Side-chain swaps in a minibinder against a PaaI family thioesterase

The target was a PaaI family thioesterase from Emcibacter, possibly just one domain of the full protein. Its site combined a strand available for backbone pairing with neighbouring helices and loops.

Target sequence: MSLDLKQILPYVMHANKIGIEILGTEGTAVLSRLNYSDAISVGKGKGIIANGAVSTLLDTALGMAVFQKVGELRGMATLDLRVDFLRASTPFSPINARSECIRLTREVAFVQGEAWCEDPAQPVARASAAFSISDQNVGSMG

Starting minibinder, 88 residues: HRHLVAEFDLTFDDLRGALGPDFIDMDDGGARWAVYYVTRGGELRSATVEVPARLFLPPTDPDEIVRNRITTTPDGNTLHLRFEREDR

The two are predicted to dock like this:
């Protein structure tokens, strides 16, 4: 039985339910997208994606970047997650994200990412985090 | 100013070790934070907490940055979660 990055249960199942998809990789970076839906919007009828959903996109994207860098399923816990919300999303538009593990030690992964609608030079939000990672493969778990 | 928005201590009888990445799950304009953990039997499980919507209020000024900070501190069988919002 082999593991597929897009098939890792906690990330894929949860992310798919709110409209997060993994688009692919660019070297060690992970490209992802949060599709628009009214269920994750604020102000009903304004088409602006709630900052909580943006946070979920970035948390998922950062975790996938750790998994991409590590290359195997290991236990992880968020030690510190910081999200800067810079501007509202474009009405009724999906949000794209790029995330990357910028440093990996035996026990800690440092990751960062940004989210944007149309222009990556004008992000909706950016995030940084530190994840603890276990020394042991936990089997089918993350 | 930094404000504590929510704080949770989650105690698990069967917490063995490493935790999965944390997620924020959205429902009806609020947010649920999912915490993944591994049992002594090796099972992956999750718990959710409900995070107040005020954590996610957008910036009102284009020159203002609103910062959310989420920290998880493991302590034996307990996870200490803190959700903070930082304004200028």

All structures here were computed, and every binding verdict is a prediction from the modelled interface, with nothing measured.

At the start, binder V66, N68 and I70 made backbone hydrogen bonds to target F85, V83 and L81, while binder R67 and R69 formed salt bridges with target D84 and D80. Each step was made on the best design so far, called the baseline.

1. G17E with M26F made the design far less likely to bind, by the model. Binder G17 had no stable target contact, and M26 only grazed target A50. The variant could not be placed reliably, so the contacts did not show what went wrong. Both swaps were dropped.

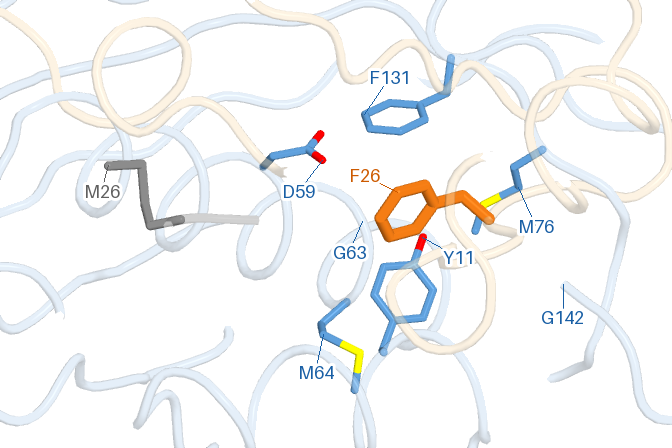
M26F with the variant overlaid on the earlier pose near target Y11, D59 and M76, showing the old side chain in gray, the new in orange and target residues in blue. The close-ups each come from a single predicted structure, whose polar contacts are dashed; some don't hold up in repeat predictions, and the text doesn't count them.

2. M26F alone had a negative predicted effect, milder than the pair, and was discarded. Again no dependable pose emerged. A rigid ring may have fitted less easily beside target A50 than flexible methionine did.

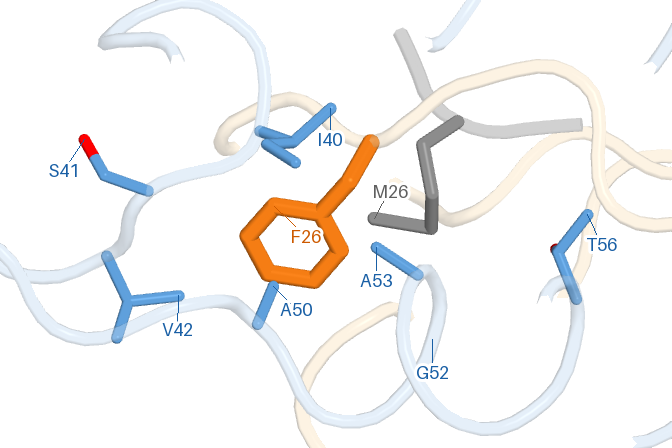
M26F overlaid on the earlier pose, near target I40, V42 and A50.

3. P58F weakened the modelled interaction, so proline stayed. This binder loop residue had brushed target N51, and the variant's placement was uncertain. Proline restricts the backbone, so removing it may have loosened the loop.

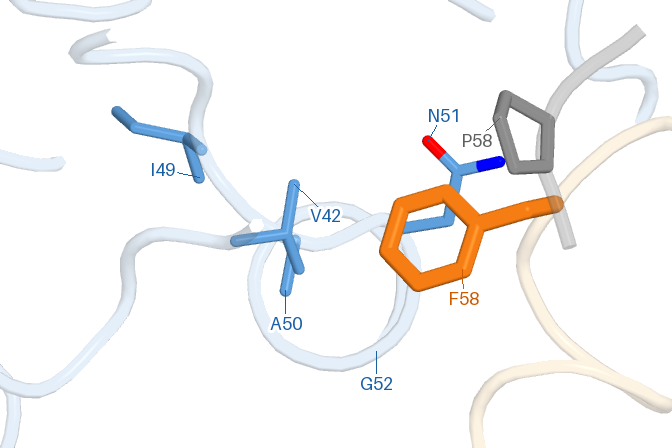
P58F overlaid on the earlier pose, near target V42, A50 and N51.

4. F23E scored below the baseline in the model and was dropped. Binder F23, in strand 3, had lightly touched target H14. With no trustworthy new pose, a cost for partly burying glutamate's charge was only a guess.

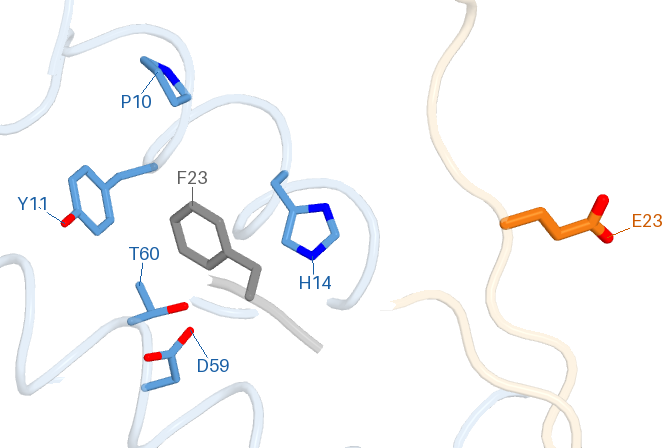
F23E overlaid on the earlier pose, near target H14 and D59.

5. F23V also had a negative predicted effect and left the pose unresolved. Valine is uncharged, so charge could not explain both results. The ring's size or shape probably mattered, and binder F23 stayed.

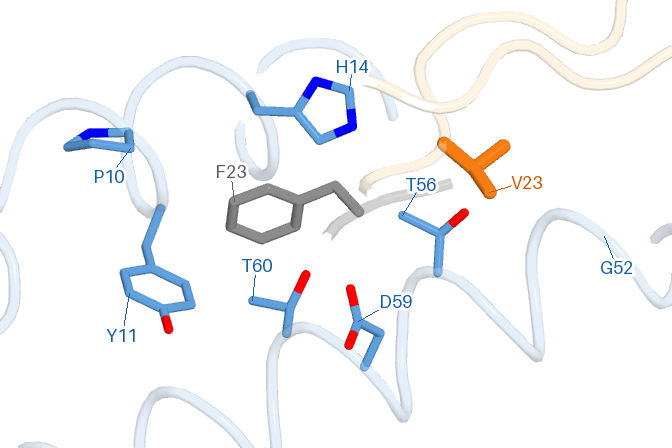
F23V overlaid on the earlier pose, near target H14, T56 and D59.

6. R16E with P74L made the modelled interaction much stronger, and the pair entered the baseline. Neither binder position held a lasting target contact before or after. Elsewhere, binder F23 settled against target A50, D25 against target A39, and M26 gained a backbone hydrogen bond to that same alanine. Binder L19 and F56 lost their packing on target A77 and N51, respectively. The benefit seemed indirect, perhaps through better seating of strand 3, and could not be assigned to either swap.

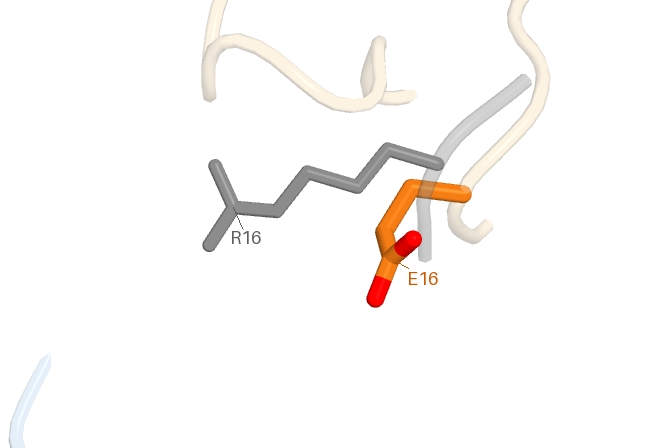
R16E with the old binder overlaid on the new pose and no target residue near enough to draw.

7. M26F, on this new baseline, had a large negative predicted effect and was rejected. Phenylalanine still lay against target V42 and A50, but methionine's backbone bond to target A39 was gone, and binder F23 lost its contact with target A50. The ring probably pushed the strand out of position, which is how a side chain can cost a backbone bond.

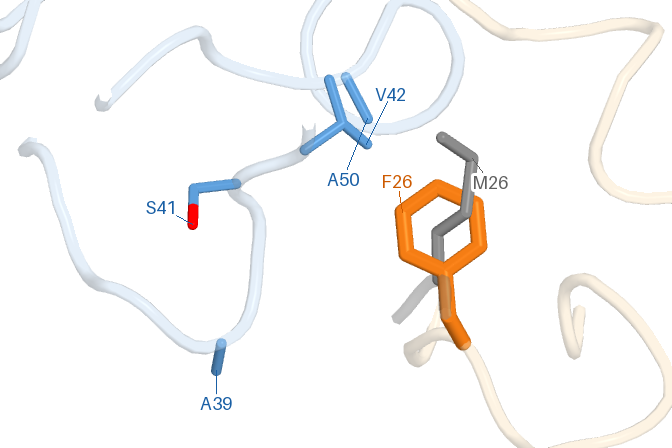
M26F beside target A39, S41, V42 and A50.

8. W33L with P59F scored far below the baseline in the model, and neither was kept. Leucine lost tryptophan's contact with target G52, while phenylalanine extended proline's packing on target F85 and R87 to L86 and A88. The pose shifted, adding backbone bonds to target T78 and F85 but separating binder D25 and M26 from target A39. The new contacts apparently did not repay those losses, though either swap could have been responsible.

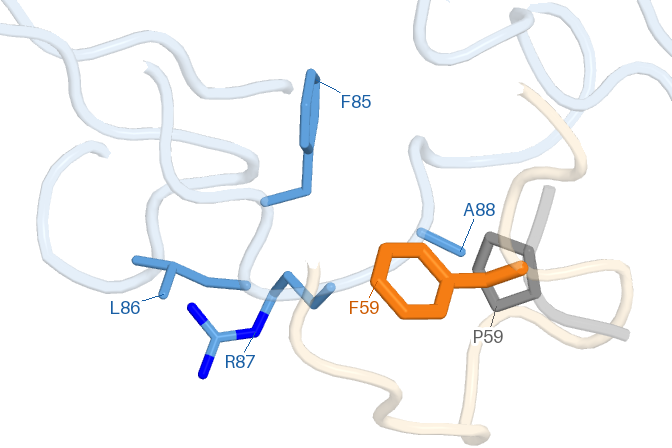
P59F beside target F85, L86, R87 and A88, with the old binder overlaid on the new pose.

9. L19F with R67Q left predicted binding about the same, and the baseline stood. Binder position 19 went from grazing target M76 to resting on target Q7 and P10. Glutamine replaced the salt bridge to target D84 with a hydrogen bond, and gave up both packing and charge repulsion with target R82. These gains and losses may have cancelled.

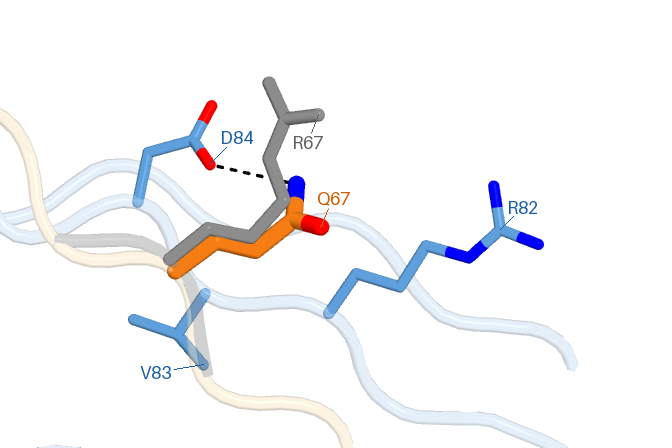
R67Q beside target R82, V83 and D84.

10. A18V was neutral in the model and was not carried forward. Alanine had skimmed target A77, and valine only skimmed target M1 and A77. New packing elsewhere, on target L3, Q7 and Y11, brought no evident benefit.

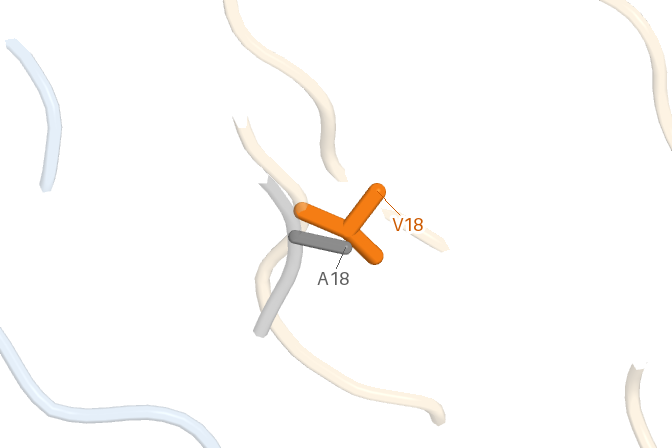
A18V, with no target residue near enough to draw.

11. R85N made the design less likely to bind, by the model, so arginine stayed. Binder R85, in strand 7, had a glancing contact with target N51 that asparagine lacked. So small a loss did not readily explain the result.

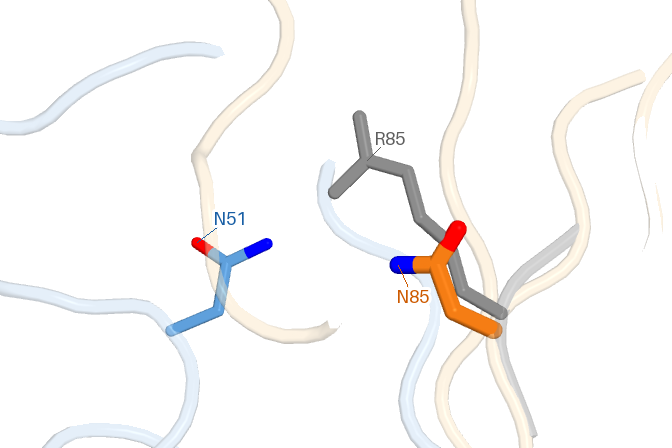
Binder swap R85N near target N51.

12. G20F had a positive predicted effect and joined R16E and P74L in the baseline. The binder's loop glycine had scarcely reached target T78, whereas phenylalanine pressed against target D59, T78 and L81. The ring likely covered surface that glycine, having no side chain, had left open.

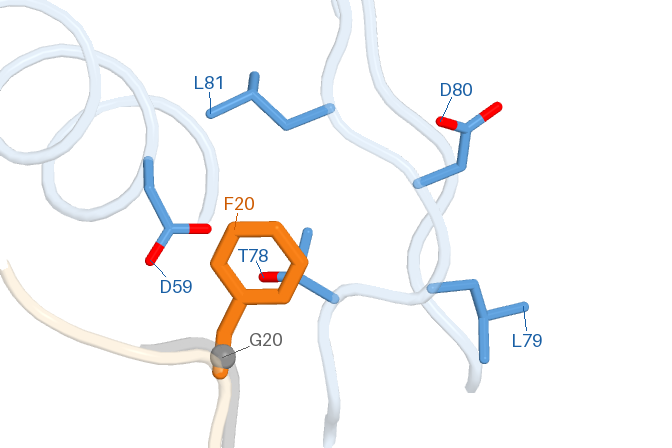
G20F beside target D59, T78 and L81.

13. I65V with T71A scored level with the baseline in the model and was not adopted. Valine kept isoleucine's packing on target L86, and alanine, like threonine, made only marginal contact with target L79 and D80. Both positions in binder strand 6 seemed to tolerate trimming.

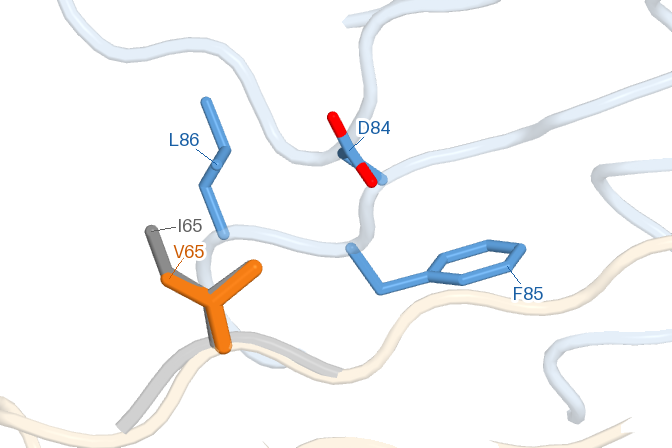
I65V beside target D84, F85 and L86.

14. I24P made the modelled interaction much weaker and was dropped. Isoleucine's light contacts with target H14, I18, A39 and I40 vanished, and the pose moved. Binder F23 lost its backbone hydrogen bond to target T56, and binder F20 came off target T78. Proline lacks an amide hydrogen and often distorts strands, so it plausibly displaced its neighbours.

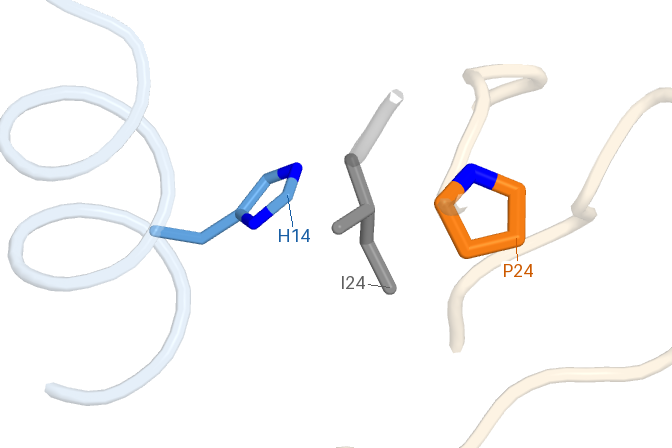
I24P near target H14.

15. P58K left the design far less likely to bind, by the model, and was rejected. In this baseline, binder P58 nestled among target V42, I48 and A88, while the lysine variant had no reliable pose. Taken with step 3, this suggested that the nonpolar patch suited compact, rigid proline better than either a charge or a large ring.

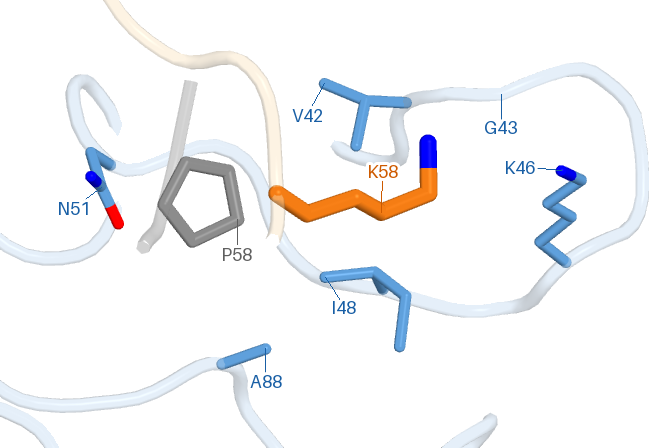
P58K near target V42, K46, I48 and A88.

16. I24V with V66P had a negative predicted effect, so the baseline held. Valine retained isoleucine's faint contacts, and binder P66 kept the backbone bond to target F85 while adding packing there. The contacts did not explain the drop. Proline may have strained the strand, but the swaps were not tested separately.

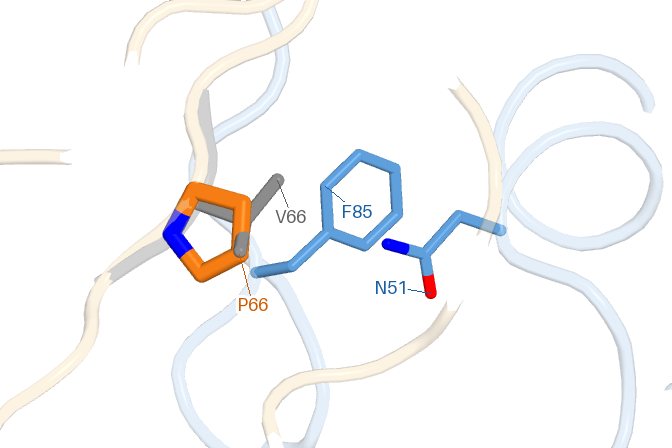
V66P near target N51 and F85.

The best design came from step 12, carried R16E, P74L and G20F, and was far more likely to bind than the start, by the model. Its interface was predicted with confidence.

Final sequence: HRHLVAEFDLTFDDLEGALFPDFIDMDDGGARWAVYYVTRGGELRSATVEVPARLFLPPTDPDEIVRNRITTTLDGNTLHLRFEREDR

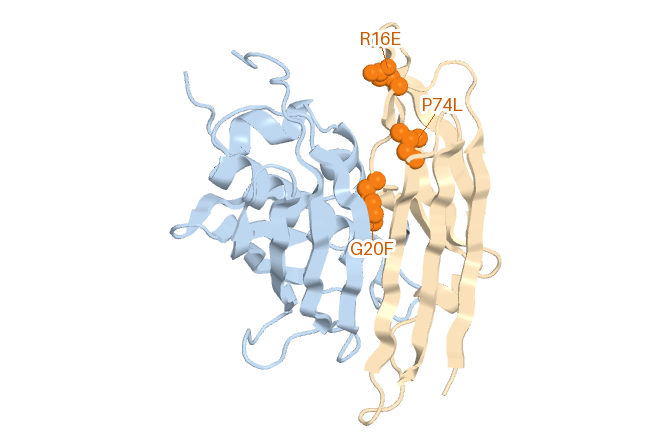
The final complex, with the target pale blue, the binder pale orange and side chains changed from the start as orange spheres.

For this target, the predictions favored a binder strand pairing through V66, N68 and I70 with target F85, V83 and L81. Binder R67 and R69 matched the target's aspartates, although glutamine at 67 was tolerated alongside L19F. They also favored a second anchor, with an aromatic ring at binder 20 against target T78 and L81, phenylalanine at binder 23 against target I40 and A50, and flexible methionine at binder 26, its backbone bonded to target A39. Binder P58 suited the nonpolar patch at target V42, I48 and A88, and binder W33 and P59 were best retained, on evidence from a joint swap.

The changes to avoid in the binder, by the model, were phenylalanine at 26, a small or acidic residue at 23, bulk or charge at 58, asparagine at 85, and proline at strand position 24 and possibly 66.